# Reading a predicted interface on CDP-paratose 2-epimerase

Target, CDP-paratose 2-epimerase from Verrucomicrobiota (possibly one domain of it): MHHLKQSQTLPVDRKVLWEFISVPQNLNKITPPDMAFEIIGEPPEKTYAGLLLEYRVKVPLLGWSTWLTEIKYVEEGVSFMDEQRVGPYKLWLHTHKLEDINGGTRMTDDIRYLVPFGPIGLLANAVFVGRTLRRIFDYRRVKMEEIFGKAK

Starting binder, a 63-residue miniprotein: SEEEAQREFLDLLNKNLGLDWTLEDFLENFDKHETIWYGFFVKYGEEDGSFEDFVKFFKKYLQ

Here is the predicted structure of the unmutated complex.
């Protein structure tokens, strides 16, 4: 079981930040372009508990891959979790949490995941899966700062 | 340690692909082709594939 946890502080009110992250279509705005995906169908304007989001991702040489995510444990303005129901991981639990702080909001991404391939998956995570995930979330950090500003 | 895990993965990769890569060789290839490495992981993870199946596709790709 792997754990990736990352926090950043943004100089905006918690409600402003919530209105951005709770809209499923905004995810691509903070995703690396070479890893962009398509939401299948018409997603709602805001997330809610029990929402199922289906994405497709272009895989080089292999066509499209489909991911299905369920949104769970929604606390309006505060937190939600997305869970992979269908996709490449054996387990994927991603909690988004917002906390008021002086001068802004602290946004936390807390991800617990299990890589396929059994014991060999642990080794693959050490060399590329974990590195790619860190790149994705480092990109997200930078884009969020570009959109909302850098906290002091 | 992460360094030990990287070495073990590299040894396994070299053995299965018939390569003689150093860690630097692998990381250079990974940096140039990250979306291909990760894309295959996505595809073969989705299909509940084995590591052996994963390696077979890389053999085709690395030609």
């Amino acid at each position: 079981m792997h754990h990736l946890k990352q926090s950043q502080t943004l100089p905006v009110d918690r409600k402003v930040l919530w209105e951005f992250i709770s809209v499923p279509q905004n995810l691509n705005k903070i995703t690396p372009p070479d890893m962009a995906f398509e939401i299948i169908g018409e997603p709602p304007e805001k997330t809610y508990a029990g929402l199922l989001l289906e994405y497709r991702v272009k895989v080089p040489l292999l066509g499209w891959s489909t991911w299905l995510t369920e949104i769970k444990y929604v606390e309006e303005g505060v937190s939600f979790m997305d869970e992979q129901r269908v996709g490449p991981y054996k387990l994927w639990l991603h909690t988004h949490k917002l906390e008021d702080i002086n001068g802004g909001t602290r946004m936390t991404d807390d991800i617990r995941y299990l890589v396929p391939f059994g014991p060999i998956g642990l080794l693959a995570n050490a060399v590329f899966v974990g590195r790619t995930l860190r790149r994705i979330f480092d990109y997200r950090r930078v884009k969020m700062e570009e959109i909302f500003g850098k906290a002091k | 340690s992460e360094e030990e895990a990287q070495r073990e993965f590299l040894d396994l990769l070299n053995k299965n692909l018939g390569l003689d890569w150093t860690l630097e060789d692998f990381l250079e290839n990974f940096d140039k082709h990250e979306t291909i490495w990760y894309g295959f992981f996505v595809k073969y993870g989705e299909e509940d594939g084995s590591f052996e199946d994963f390696v077979k596709f890389f053999k085709k790709y690395l030609q």

Which part of the target is in play? It is a largely greasy surface. Strand residues such as Val57, Val59 and Leu62 lie on one side, and a helix carrying Leu123, Val127 and Phe128 on the other, with loops around Leu61, Pro88 and Phe117 between them. Lys90, Arg131 and Arg135 add positive charge. Nothing here was tested at the bench: the structures are modelled, and every effect on binding is a model's prediction.

## The binder's second helix and its neighbors

Could phenylalanine 40 to leucine, in the second helix, together with phenylalanine 54 to serine, in the third, give the binder a tighter hold on the target?

No, the predicted hold stays similar, and the starting design is kept. The model cannot place either version reliably, so there are no contacts to explain the result.

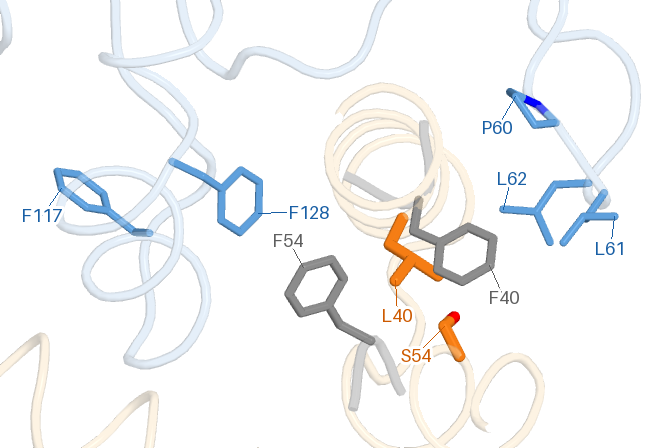
Phenylalanine 40 to leucine and phenylalanine 54 to serine, near the target's Pro60, Leu61, Leu62, Phe117 and Phe128; the old side chains are gray, the new ones orange and the target's residues blue. The close-ups each come from a single predicted structure, whose polar contacts are dashed; the text goes by what most predictions agree on, which may be fewer bonds.

If glutamate 2 to arginine, tyrosine 38 to serine and valine 42 to glutamine were the only differences from the best design so far, would binding remain the same?

No, it is predicted to decrease, so the start stands. Position 2 is in the first helix, 38 and 42 in the second. Two of the three substitutions replace a larger or greasier side chain with a polar one, which may suit a greasy surface poorly. Without a trustworthy placement, that remains a guess.

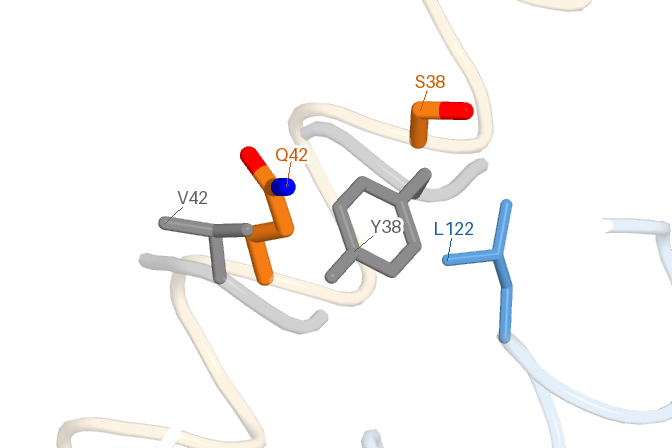
Tyrosine 38 to serine and valine 42 to glutamine, with the old binder laid onto the new pose and the target's Leu122 drawn.

Sort glutamate 34 to arginine plus tyrosine 38 to asparagine, both in the second helix, into one of three bins: stronger binder, weaker binder, or no change.

Weaker binder, by prediction; the start is still the reference. The arginine brings positive charge to a target surface that already has some, a possible source of repulsion. The asparagine came along with it, so neither can be blamed alone.

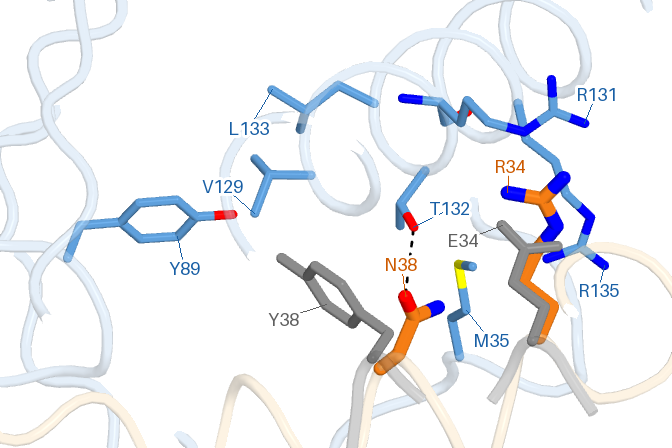
Glutamate 34 to arginine and tyrosine 38 to asparagine, with the target's Met35, Tyr89, Val129, Arg131, Thr132, Leu133 and Arg135.

Does changing phenylalanine 9 to isoleucine, in the first helix, and glutamate 34 to tyrosine, in the second, leave binding unchanged?

No, binding is predicted to go down, and neither substitution is kept. One swaps an aromatic ring for a smaller greasy group, while the other trades a negative charge for a ring. With no dependable contacts before or after, the cause stays open.

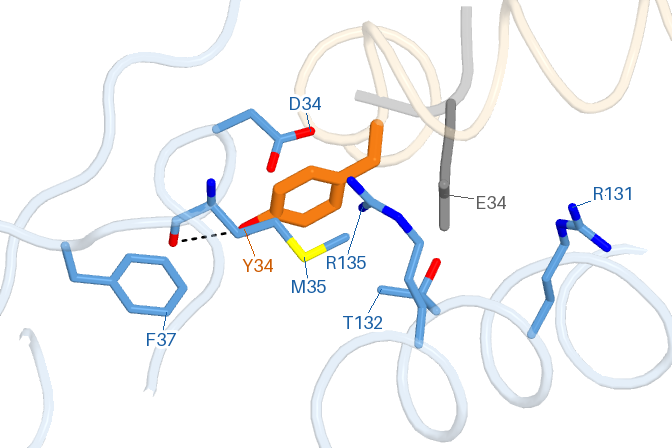
Glutamate 34 to tyrosine, with the target's Asp34, Met35, Phe37, Arg131, Thr132 and Arg135.

Could leucine 12 to phenylalanine, in the first helix, and tyrosine 38 to methionine, in the second, give a tighter hold?

No, the expected hold is about the same, and the start remains the best design so far. Both new side chains are large and mostly greasy, like those they replace, which may be why little changes.

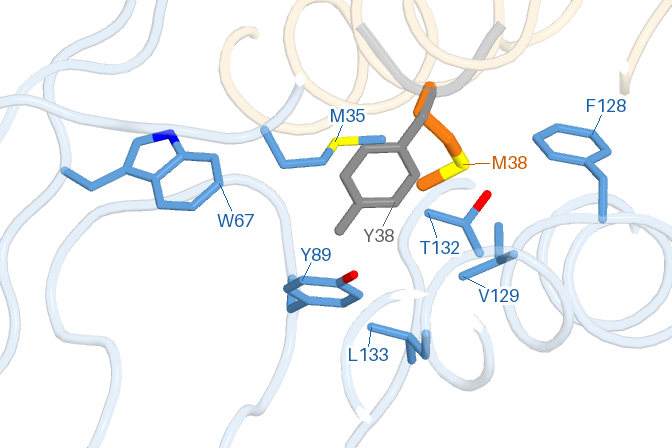
Tyrosine 38 to methionine, with the target's Met35, Trp67, Tyr89, Phe128, Val129, Thr132 and Leu133.

## Where the first two helices meet the target

If alanine 5 to proline, near the start of the first helix, and phenylalanine 30 to tyrosine, in the second, were the only differences, would binding remain the same?

No, it is predicted to increase, and both substitutions are carried forward. The model now places the binder with confidence. Pro5 rests against the target's Leu123 and Ala124. Tyr30 lies against Phe128 and Arg131, and hydrogen-bonds to Thr132 and to the backbone of Phe128. Tyrosine keeps phenylalanine's ring and adds a polar hydroxyl, which plausibly helps here, though the proline's share is unknown.

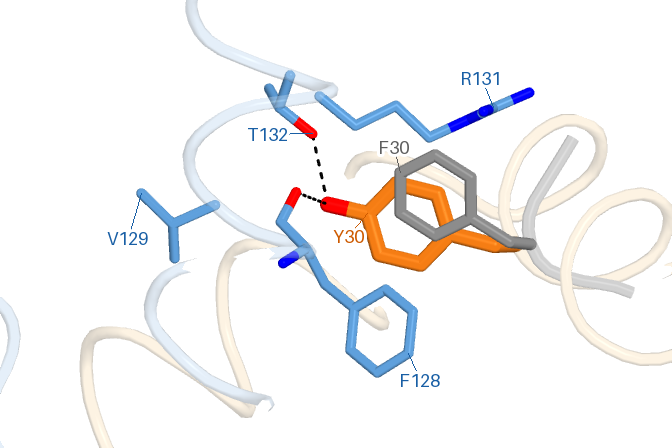
Phenylalanine 30 to tyrosine, with the target's Phe128, Val129, Arg131 and Thr132.

Sort aspartate 31 to serine with phenylalanine 41 to leucine, both in the second helix, into a bin: stronger, weaker, or no change?

Much weaker, the model predicts, so both are dropped. In the best design so far, Asp31 forms a salt bridge with the target's Arg131, and Phe41 sits against Asn125 and Phe128. Serine has no charge to offer Arg131, which probably costs something. The confident placement is lost as well, and the two effects cannot be separated.

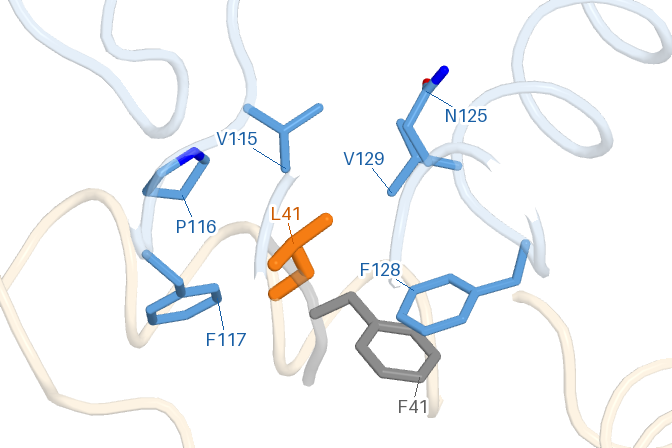
Phenylalanine 41 to leucine, with the target's Val115, Pro116, Phe117, Asn125, Phe128 and Val129.

Does glutamate 2 to methionine, in the first helix, with glutamate 46 to phenylalanine, at the far end of the second, leave binding unchanged?

No, binding is predicted to go down, and both glutamates stay. Before the change, Glu2 touches the target's Val127 and Glu46 touches Pro88. Greasier replacements might seem suited to such neighbors, yet the model no longer finds a reliable placement. The contacts do not say why.

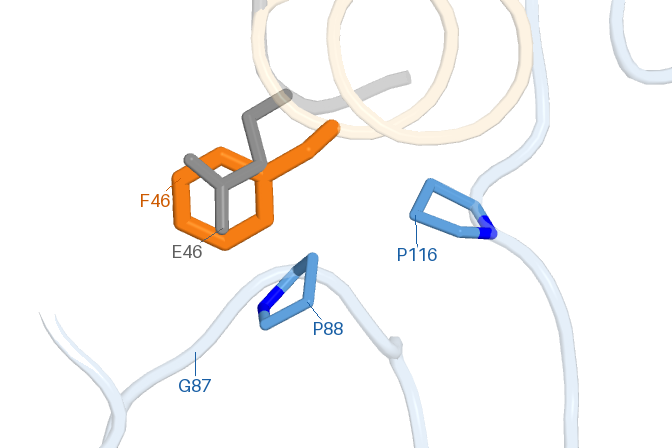
Glutamate 46 to phenylalanine, with the target's Gly87, Pro88 and Pro116.

## The second helix against the strands and loops

Could phenylalanine 41 to methionine and valine 42 to tyrosine, side by side in the second helix, tighten the hold?

Yes, by a large predicted margin, and both are carried forward. The binder shifts on the target. Position 41 leaves Asn125 and Phe128 for Pro88, Tyr89 and Val115. Position 42, which touched only Pro88, now also covers Val57, Val59 and Ser65. Tyrosine's larger side chain probably accounts for some of that extra coverage, but the pair was never split.

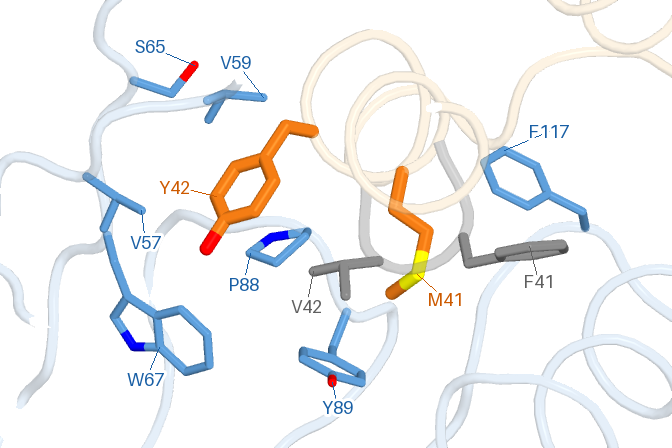
Phenylalanine 41 to methionine and valine 42 to tyrosine, with the old binder laid onto the new pose and the target's Val57, Val59, Ser65, Trp67, Pro88, Tyr89 and Phe117.

If glutamate 34 to proline, phenylalanine 40 to tyrosine and lysine 43 to aspartate were the only differences, would binding remain the same?

No, it is predicted to decrease sharply, and all three are discarded. Until now Glu34 has touched Phe128 and hydrogen-bonded to Thr132, Phe40 has met Phe117, and Lys43 has lain along Leu62. Proline tends to disrupt the middle of a helix, so it is a likely culprit, though not an isolated one. No confident placement survives.

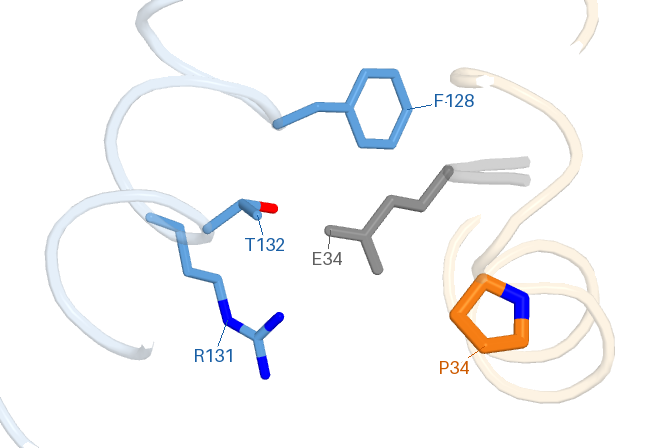
Glutamate 34 to proline, with the variant laid onto the earlier design's pose and the target's Phe128, Arg131 and Thr132.

## The first helix and the end of the second

Sort phenylalanine 9 to arginine with leucine 12 to aspartate, both in the first helix, into a bin.

Much weaker binder, by prediction; neither is kept. Phe9 had nestled against the target's Leu123 and Phe128, while Leu12 only grazed Ile120. Charged side chains are a poor match for such greasy neighbors, a reasonable explanation for the lost placement.

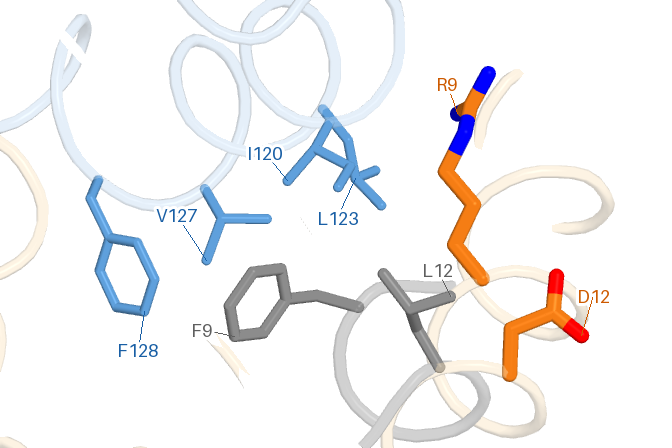
Phenylalanine 9 to arginine and leucine 12 to aspartate, with the variant laid onto the earlier design's pose and the target's Ile120, Leu123, Val127 and Phe128.

Does changing phenylalanine 40 to valine, tyrosine 42 to histidine and glutamate 46 to arginine, all in the second helix, leave binding unchanged?

No, binding is predicted to fall a long way, and the best design so far stands. Phe40 was in contact with Phe117, Tyr42 covered Val57, Val59, Ser65 and Pro88, and Glu46 made only slight contact with Val86 and Gly87. Losing two larger aromatic side chains may well leave less greasy surface covered, but the three substitutions are not separated.

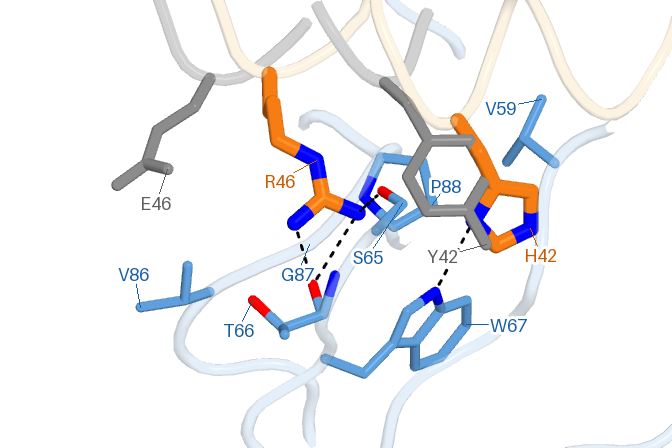
Tyrosine 42 to histidine and glutamate 46 to arginine, with the target's Val59, Ser65, Thr66, Trp67, Val86, Gly87 and Pro88.

Could glutamate 8 to serine, in the first helix, and tryptophan 21 to tyrosine, in a loop, give a tighter hold?

Yes, a tighter hold is predicted, and both are carried forward. Serine 8 still touches the target's Leu123, now without a charge beside that greasy residue, which may help. Position 21 has no steady contact either way. Elsewhere, Met41 gains Pro116 and Phe117, while Trp37 loses Gly121 and Tyr42 loses Val57.

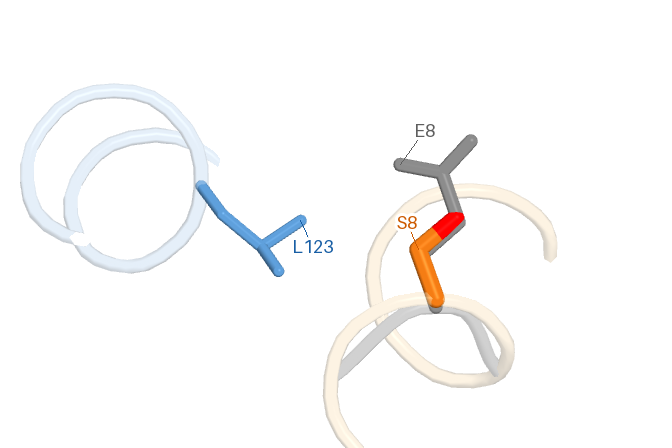
Glutamate 8 to serine, with the target's Leu123.

## The second helix beside Val129 and Arg135

If leucine 23 to tyrosine, glutamate 34 to arginine and tyrosine 38 to phenylalanine, all in the second helix, were the only differences, would binding remain the same?

No, it is predicted to increase, and all three are kept. Phe38 holds the same neighbors, Val129 and Thr132, so dropping the hydroxyl costs no contact there. Arg34 still touches Phe128, but gives up a hydrogen bond to Thr132 and sits near the like-charged Arg135, an apparent drawback. Position 23 has no steady contact. Asp48 gains a salt bridge with Lys90, Trp37 and Tyr42 regain Gly121 and Val57, and Met41 loses Pro116 and Phe117. Which substitution helps is unclear.

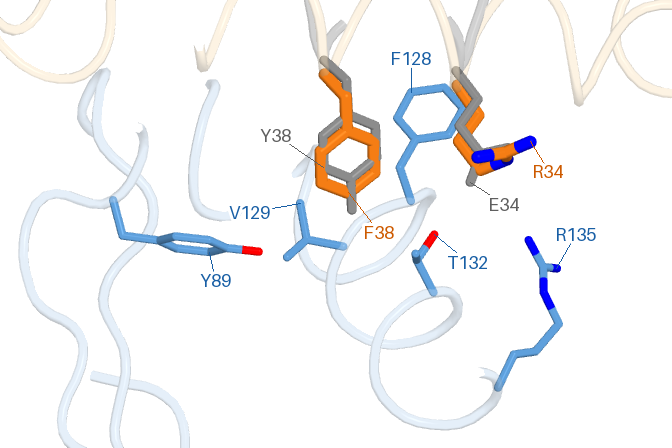
Tyrosine 38 to phenylalanine and glutamate 34 to arginine, with the target's Tyr89, Phe128, Val129, Thr132 and Arg135.

Sort phenylalanine 9 to glutamine, in the first helix, with threonine 35 to serine, in the second, into a bin.

Much weaker binder, the model says, so both are rejected. Gln9 does hydrogen-bond to the backbone of Ala126 and touches Ala126, Val127 and Arg131, but contact with Leu123 and Phe128 is gone. Glu2 loses its salt bridge with Arg131, although the backbones of Glu3 and Glu4 now hydrogen-bond to that residue. Ser35 keeps only a slight touch on Pro60 and loses Leu61. New polar contacts apparently do not repay the lost greasy ones.

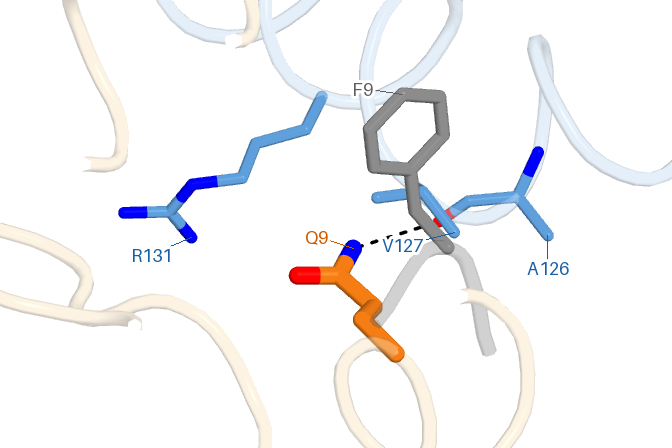
Phenylalanine 9 to glutamine, with the old binder laid onto the new pose and the target's Ala126, Val127 and Arg131.

Does isoleucine 36 to leucine, phenylalanine 38 to histidine and phenylalanine 40 to leucine, all in the second helix, leave binding unchanged?

No, binding is predicted to drop steeply, and none is kept. Ile36 had touched Leu61, Phe38 had covered Val129 and Thr132, and Phe40 had met Phe117. Histidine is more polar than phenylalanine, a plausible poor fit beside Val129, but the three changes came together.

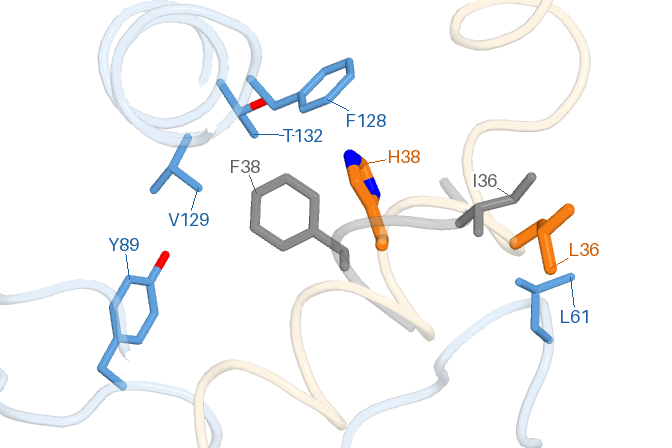
Phenylalanine 38 to histidine and isoleucine 36 to leucine, with the variant laid onto the earlier design's pose and the target's Leu61, Tyr89, Phe128, Val129 and Thr132.

Which design finishes best? It is the one carrying proline 5, serine 8, tyrosine 21, tyrosine 23, tyrosine 30, arginine 34, phenylalanine 38, methionine 41 and tyrosine 42. It is predicted to bind far more strongly than the start, through a confidently modelled interface.

Final binder: SEEEPQRSFLDLLNKNLGLDYTYEDFLENYDKHRTIWFGFMYKYGEEDGSFEDFVKFFKKYLQ

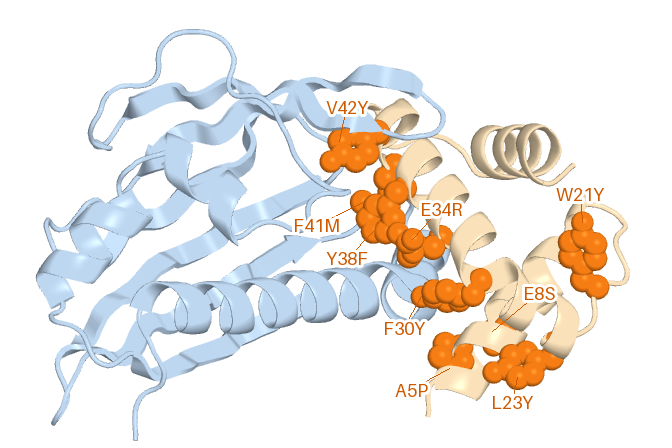
The whole final complex, with the target pale blue, the binder pale orange, and the side chains that differ from the start shown as orange spheres.

## What this target wants from a binder

Which positions carry the interface? Mostly the second helix. Trp37 spans Phe117, Ile120, Gly121, Ala124 and Phe128, and was never varied. The predictions favor a large aromatic at 42, where tyrosine fares well and glutamine and histidine fall in losing sets. At 38 they favor a greasy side chain: phenylalanine does well, methionine is neutral, and serine, asparagine and histidine all sit in losing sets. Phenylalanine looks safest at 40, although leucine there was neutral before the binder had a confident placement. Methionine at 41 works alongside Tyr42.

What should the first helix offer? Phenylalanine at 9, since isoleucine, arginine and glutamine all appear in weaker designs, and no charge at 12.

Where does polarity help? At the edges: Tyr30 near Phe128 and Arg131, and acids facing positive charge, as with Glu2 and Arg131 or Asp48 and Lys90. Position 34 is unsettled, because arginine appears in both a weaker and a stronger design. What should be avoided? Polar or charged side chains against the greasy center, and proline in the middle of the second helix. Most substitutions arrived in groups, so these remain leanings of the predictions.